The target is the LPS-assembly lipoprotein LptE from Gammaproteobacteria.

Target sequence: MNKTIILLMLFLFIPSCGWQLKGNNYLSPDIENVDITVQSLDPQIKIKFKSILDRYMISNDPSNEKKFRVTLSEFEENKRIASINSTGRASEYRLNMTVTYVVTNLQEKKIIDTNKISTEEVYEFSQENILASWEEEQKLKSDLIENLLSQLFRKLNFLLN

Starting minibinder: SVEALRSELAALRTLTDIVERKGSSDRTKRLVSQARLLIDRAERKLDKIEESGGSDDDEELAVEAMEIYEMVRAALTSHLAEL

Co-folded model of the target and the binder:
Amino acid sequence: MNKTIILLMLFLFIPSCGWQLKGNNYLSPDIENVDITVQSLDPQIKIKFKSILDRYMISNDPSNEKKFRVTLSEFEENKRIASINSTGRASEYRLNMTVTYVVTNLQEKKIIDTNKISTEEVYEFSQENILASWEEEQKLKSDLIENLLSQLFRKLNFLLN
Amino acid sequence: SVEALRSELAALRTLTDIVERKGSSDRTKRLVSQARLLIDRAERKLDKIEESGGSDDDEELAVEAMEIYEMVRAALTSHLAEL
């Protein structure tokens, strides 16, 4: 049996077409008309959220006239033990994030929607490798913020179309 | 502040040394080694803040250094309680 042919067949099953189901592809043309503001008393939350948000809003020209404002506030982040191992120590943590959004029509000066959105994930913690655990937690925080923004953008697409 | 966090990281190095002296297991040695690597990473972030002279990245660097500190402190404290 030719192993080279088998390897080529496996390579053909790798999706390479630029699959982009999440993120900016859900946004209507009105994203250029939206101003998103992050209000948090916790500098850690404000900085991480704004950093990730700016990547989603890279094509949004701040000099354009804005018709809508989204205010993000009331951030909460909770880390809880999700599982324990046989020695009674945490082996998994659950990280939950919530935020409240308010969508305002700036021309009409009217709130058109407000709600709380949330997301959570579980990650493995190992006292055997705290370096890897720290890196996994940082990646997870970024993933949770991206999930919250994805939920927000889907809602904005629904509301503004 | 950077000065305050440097002081806390120095205290964390002392705690790491205490754990190293009190423990003898491979788990203790691994924790001590990784704690030192993470403390070094946090201090390099503070070094960048001082080198930059007040850039926009300074807040993010400080936040990351603080998060490292809290995780390492929790791991060291938890391990020390078992010794």

All structures and effects here come from comparing computer predictions, not from measurement.

The first step gives the binder glutamate in place of Arg30 and histidine in place of Gln34 on helix 2, plus leucine in place of Met71 on helix 3. The starting design has no reliable docking position, so the old residues have no assignable contacts. The mutations seem to diminish predicted affinity. The variant doesn't dock convincingly either, and the start remains the template, the best design so far on which each step builds.

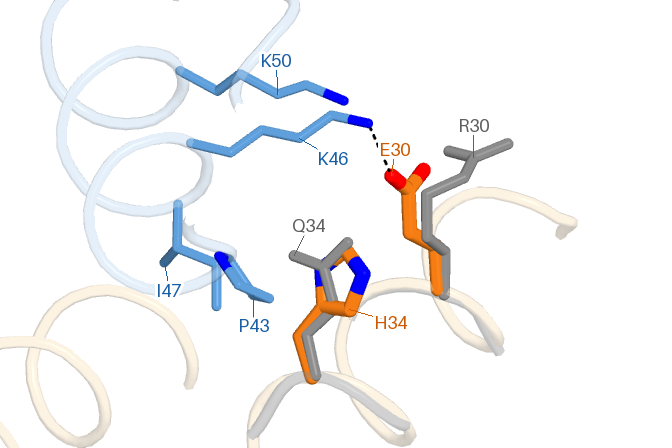
Histidine in place of Gln34 and glutamate in place of Arg30 near target Pro43, Lys46, Ile47 and Lys50, with the old binder overlaid on the new pose (old side chains gray, new orange, target blue). The close-ups each come from a single predicted structure, whose polar contacts are dashed; a bond that most other predictions lack is treated as absent in the text.

Next come lysine in place of Arg30, glutamine in place of Met66 and glutamine in place of Glu82, none with a known partner. The variant is modelled as about as good a binder as the template. Its placement stays uncertain, and the mutations are dropped.

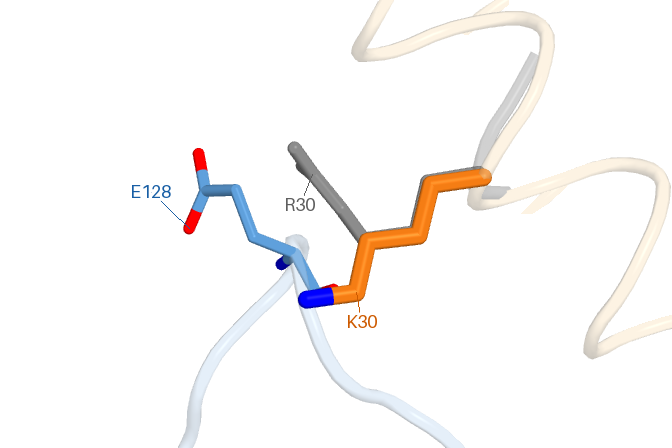
Lysine in place of Arg30, with target Glu128.

The third step puts glutamate in place of the binder's Lys48, a helix 2 residue without defined contacts. Predicted affinity stays about the same. Reversing this charge produces no dependable pose, and the template is unchanged.

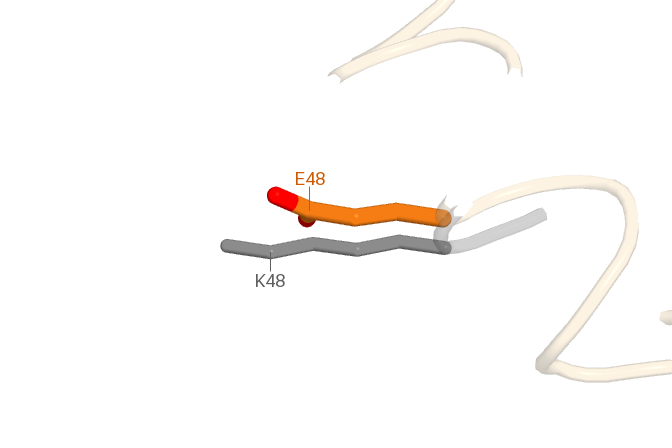
Glutamate in place of binder Lys48, with no target residue near enough to draw.

On helix 3, tyrosine goes in place of Glu67, whose partners are also undefined. Computed affinity stands below that of the template. With neither design reliably docked, contacts can't explain why.

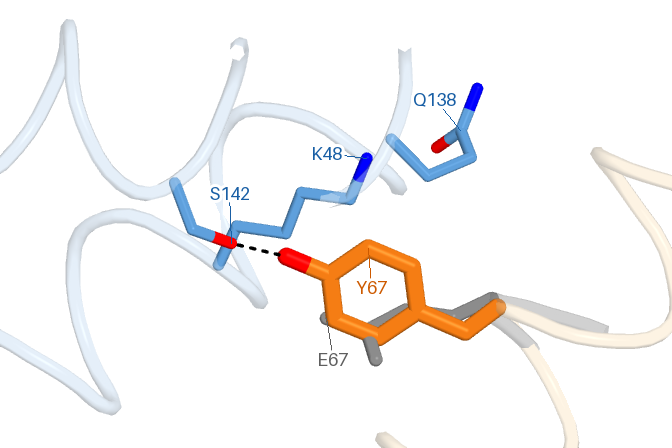
Tyrosine in place of Glu67 near target Lys48, Gln138 and Ser142, with the old binder overlaid on the new pose.

Then comes lysine in place of Leu37 on helix 2, again with no established contacts. This seems to leave predicted affinity intact. Trading a hydrophobic side chain for a charged one doesn't settle the pose, and it isn't kept.

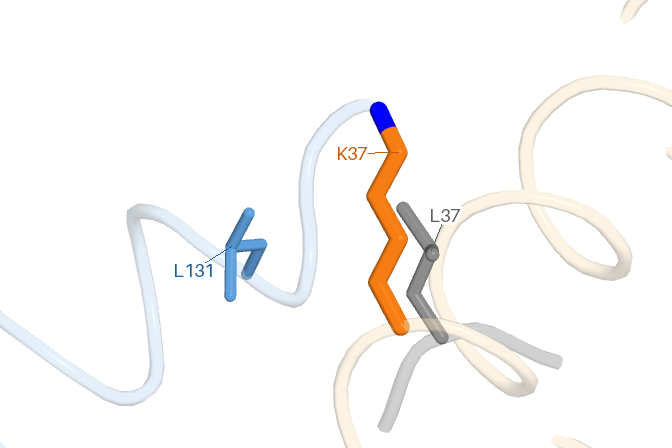
Lysine in place of Leu37, with target Leu131.

The sixth step puts asparagine in place of Glu59, alanine in place of Glu64 and tryptophan in place of Ile68, all on helix 3 of the still unplaced binder. The variant is predicted to be a worse binder than the template. It offers no trustworthy interface to interpret.

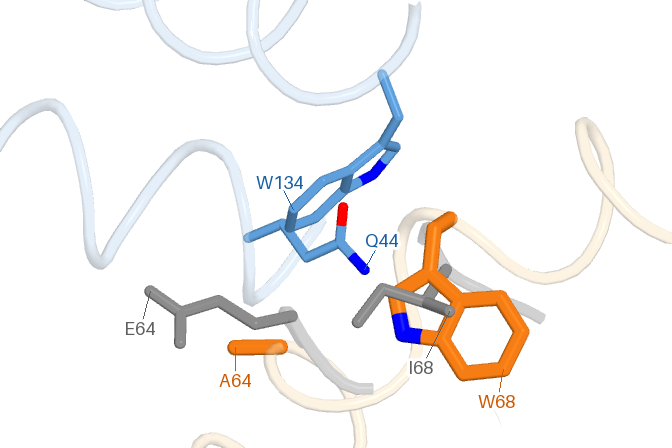
Tryptophan in place of Ile68 and alanine in place of Glu64, with target Gln44 and Trp134.

Next is phenylalanine in place of Met71, which has no assignable partners on the target. Predicted affinity goes up sharply, and this becomes the template. The binder now has a defined pose, with Phe71 nestled against target Ile130, Ser133, Trp134 and Glu137. A broad, rigid ring probably fills this site in a way flexible methionine can't, anchoring the surrounding helices.

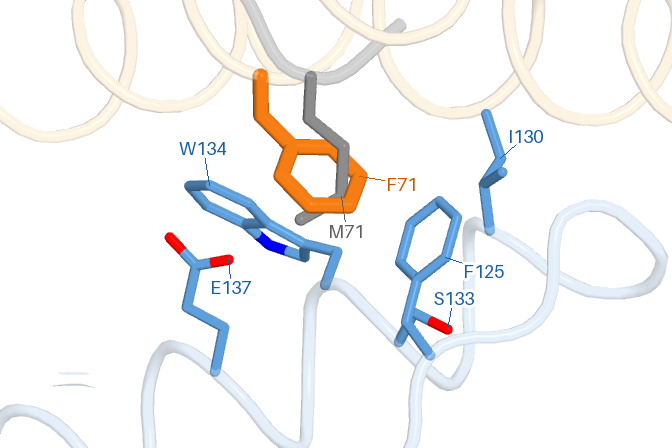
Phenylalanine in place of Met71, among target Phe125, Ile130, Ser133, Trp134 and Glu137.

The eighth step combines threonine in place of Arg27, lysine in place of Arg30 and serine in place of Glu67. On helix 2, Arg27 forms a salt bridge with target Glu128 but also lies against the like-charged target Arg89, while Arg30 hydrogen-bonds to the backbone of that glutamate. Glu67 touches target Gln44 and Trp134 and pairs with target Lys48. Modelled affinity stands above that of the template, and all three mutations are carried forward.

Thr27 now hydrogen-bonds to target Glu128, and Lys30 takes over the salt bridge. Ser67 hydrogen-bonds to target Trp134, and binder Glu70 gains a hydrogen bond to target Gln44. Relieving the repulsion between the arginines may help, but no single mutation can be credited.

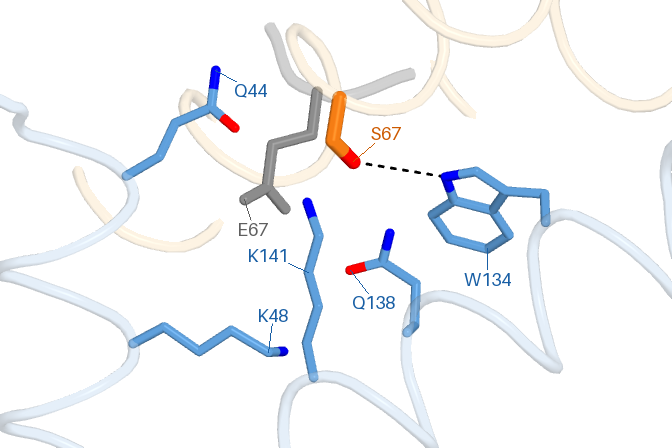
Serine in place of Glu67, with target Gln44, Lys48, Trp134, Gln138 and Lys141.

Now leucine goes in place of Phe71, whose ring contacts target Phe125, Ile130, Ser133, Trp134 and Glu137 in this template. The mutation seems to diminish predicted affinity greatly, so phenylalanine stays. Leucine reaches only Ile130 and Trp134 of that group. Hydrogen bonds from binder Gln34 to target Asn129 and from binder Glu70 to target Gln44 disappear, and binder His79 switches from target Gln127 to Arg89. Hydrophobicity alone is apparently insufficient without the ring's size and shape.

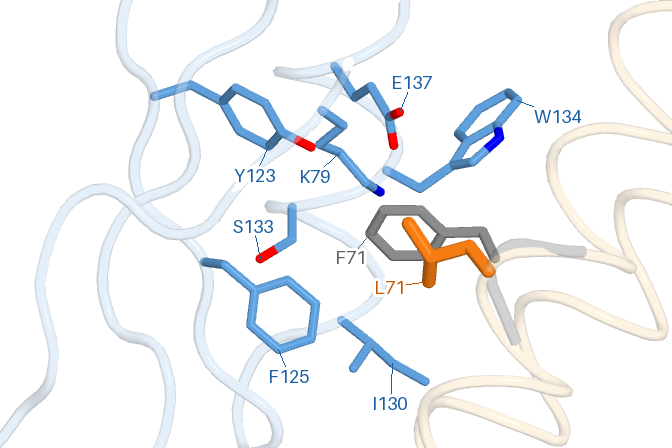
Leucine in place of Phe71, with target residues including Phe125, Ile130, Ser133, Trp134 and Glu137.

The tenth step puts glutamine in place of Glu70, the hydrogen-bond partner of target Gln44. The variant is expected to bind about as well as the template and isn't adopted. Glutamine keeps the bond, suggesting that the charge is dispensable. Binder Ser67 also gains a hydrogen bond to target Gln138, without evident benefit.

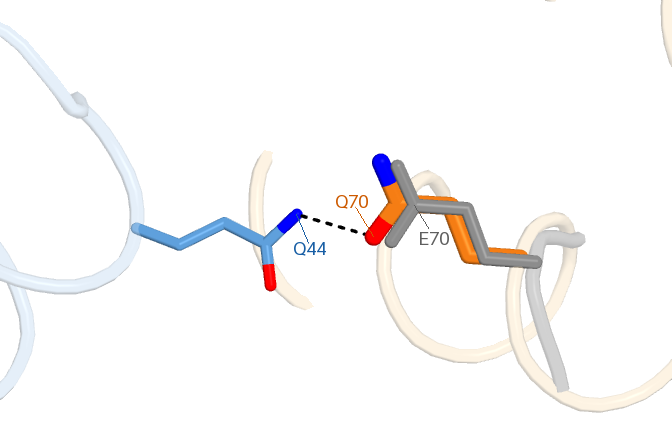
Glutamine in place of Glu70, with target Gln44.

Next come isoleucine in place of Thr27, leucine in place of Glu59 and arginine in place of Ile68. Thr27 hydrogen-bonds to target Glu128, while Glu59 and Ile68 rest on target Ile47 and Trp134, respectively. Predicted affinity goes down. Each new side chain touches the same partner, but target Glu128 loses both the hydrogen bond and its salt bridge with binder Lys30. That may be the cost, although the new charge at binder position 68 could also contribute.

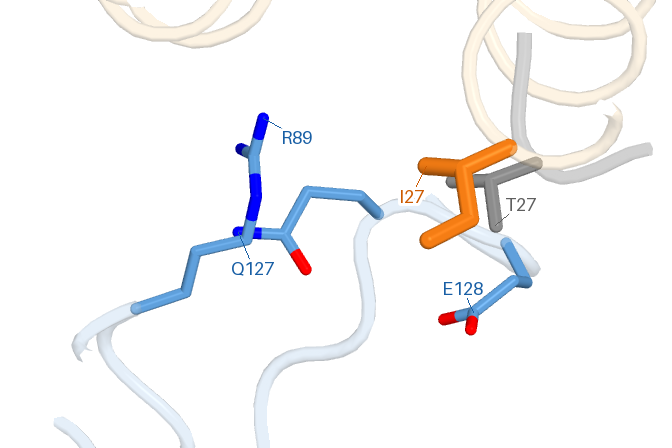
Isoleucine in place of Thr27, with target Arg89, Gln127 and Glu128.

Near the end of helix 3, histidine goes in place of Glu82, which forms a salt bridge with target Arg89. Computed affinity stands roughly level with that of the template, which is retained. Histidine lies against the arginine, and binder Ser67 again picks up target Gln138. Either these contacts compensate or the salt bridge contributes little.

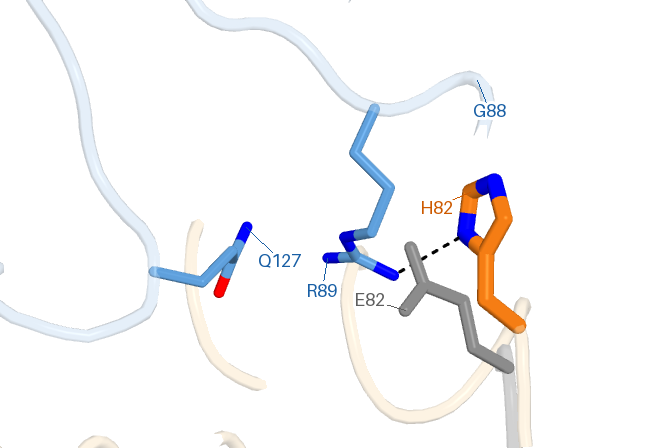
Histidine in place of Glu82, with target Gly88, Arg89 and Gln127.

The thirteenth step brings tyrosine in place of Thr27, alanine in place of Val63 and aspartate in place of Glu64. Thr27 bonds to target Glu128, Val63 sits against target Pro43, Gln44 and Ile47, and Glu64 only grazes target Trp134. Together the mutations seem to diminish modelled affinity severely.

Tyr27 contacts target Arg89 and Glu128 without the hydrogen bond, Ala63 merely brushes target Gln44, and Asp64 stays marginal. Binder Gln34 also loses its bond to target Asn129. Lost packing at 63 and lost hydrogen bonding are both plausible causes.

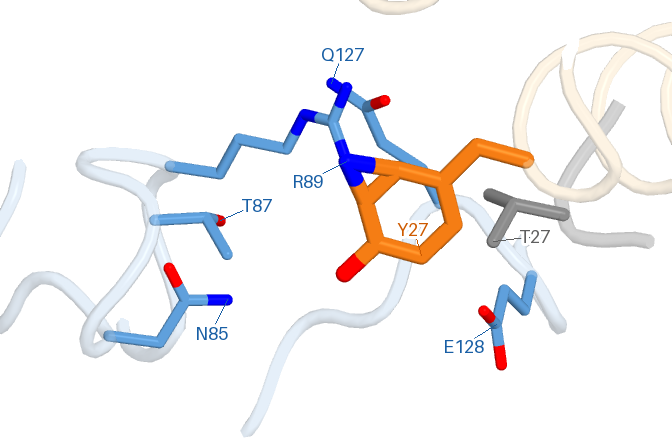
Tyrosine in place of Thr27, with target Asn85, Thr87, Arg89, Gln127 and Glu128.

Then come isoleucine in place of Leu38, alanine in place of Phe71 and leucine in place of Ala75. Leu38, on helix 2, covers target Ile130, Leu131 and Trp134, Phe71 fills the neighbouring site, and Ala75 meets target Ile130. The variant is predicted to be a far worse binder than the template. It no longer docks reliably. Removing the ring is the obvious suspect given the earlier leucine result, but the other mutations may add to the damage.

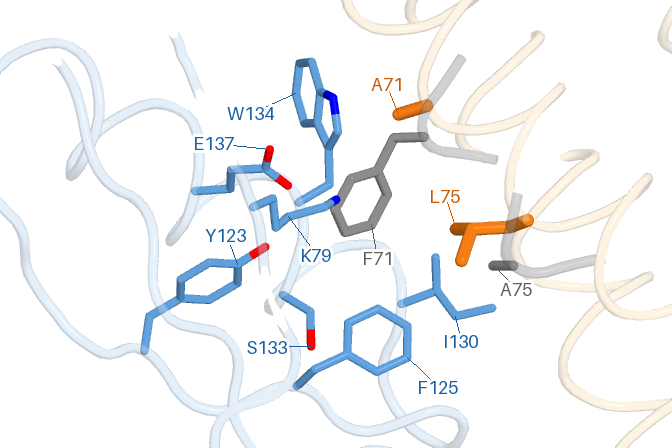
Alanine in place of Phe71 and leucine in place of Ala75, with target residues including Phe125, Ile130 and Trp134.

The fifteenth step uses methionine in place of Leu38, lysine in place of Arg41 and arginine in place of Glu70. Leu38 lies on the hydrophobic patch just described, Arg41 pairs with target Glu135, and Glu70 bonds to target Gln44. Predicted affinity stays about the same, and the template is unchanged.

Met38 preserves the leucine's contacts, Lys41 trades the salt bridge for contact with target Trp134, and Arg70 finds no stable partner. Binder Asp26 ends up near the like-charged target Glu128, and binder Gln34 loses its bond to target Asn129. These polar contacts may be negotiable while the hydrophobic packing holds.

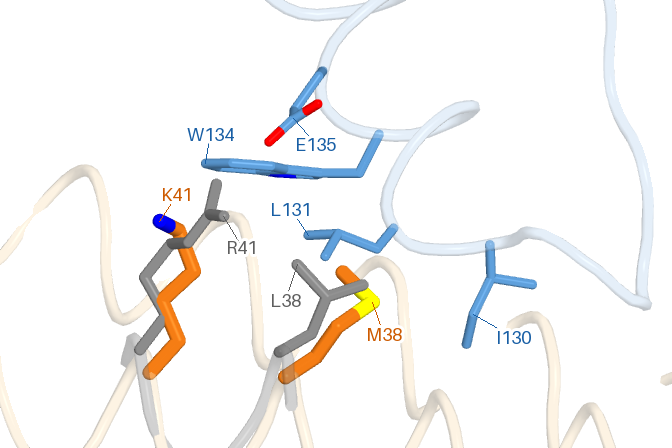
Methionine in place of Leu38 and lysine in place of Arg41, with target Ile130, Leu131, Trp134 and Glu135.

Next is phenylalanine in place of Ile68, which leans on target Trp134. Expected affinity stands below that of the template. The ring still touches that tryptophan, but binder Leu38 no longer does. Binder Arg41 leaves target Glu135 for Leu131, and binder Gln34 loses its bond to target Asn129. The extra bulk probably disturbs how helix 2 sits.

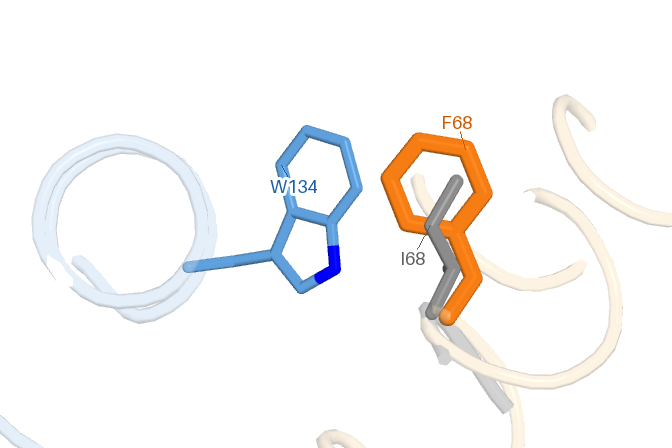
Phenylalanine in place of Ile68, with target Trp134.

The seventeenth step puts isoleucine in place of Leu38, arginine in place of Glu59 and glutamine in place of Glu60. Leu38 spans target Ile130, Leu131 and Trp134, Glu59 rests on target Ile47, and Glu60 skims target Ile47 and Ser51. The combination seems to diminish predicted affinity greatly.

Ile38 misses target Ile130, which binder Val72 now touches, and the bond from binder Gln34 to target Asn129 is lost. Arg59 still meets target Ile47, while Gln60 hardly reaches it. Isoleucine's branch near the backbone may fit less well than leucine or methionine, but the charge changes can't be excluded.

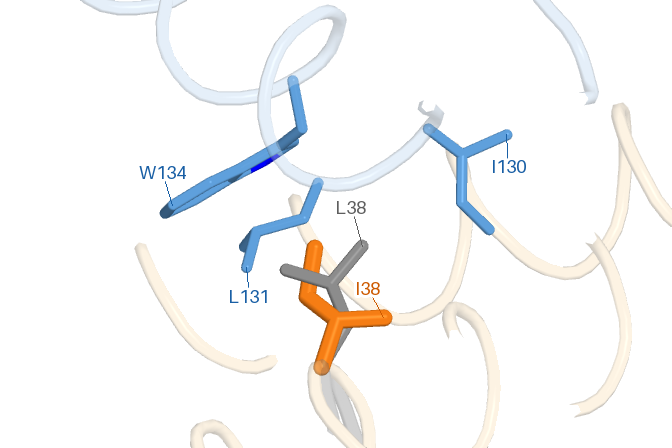
Isoleucine in place of Leu38, with target Ile130, Leu131 and Trp134.

The best design overall is the template from step eight, carrying Thr27, Lys30, Ser67 and Phe71. It has a confidently modelled interface and is predicted to bind far better than the start.

Final sequence: SVEALRSELAALRTLTDIVERKGSSDTTKKLVSQARLLIDRAERKLDKIEESGGSDDDEELAVEAMSIYEFVRAALTSHLAEL

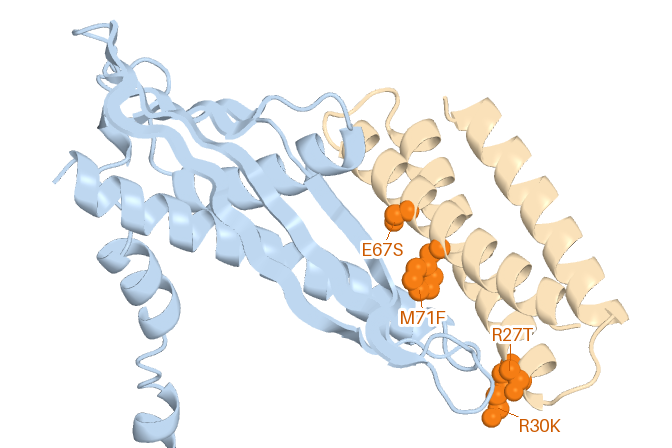
The whole final complex, with the target pale blue, the binder pale orange and the side chains that differ from the start as orange spheres.

For this target, the predictions favor above all a phenylalanine at binder position 71, set against target Phe125, Ile130, Ser133, Trp134 and Glu137. Around it they favor moderately sized hydrophobic side chains: isoleucine at 68 and, on evidence from combined mutations, leucine or methionine at 38 and valine at 63. The best model also engages target Glu128 with threonine at 27 and lysine at 30, and target Trp134 with serine at 67, though those were gained together. Positions 70 and 82 tolerate losing their negative charge.

The predictions argue against shrinking residue 71 or putting a bulky ring at 68. More tentatively, they disfavor isoleucine at 38, alanine at 63, and larger side chains at 27 that give up the hydrogen bond to target Glu128.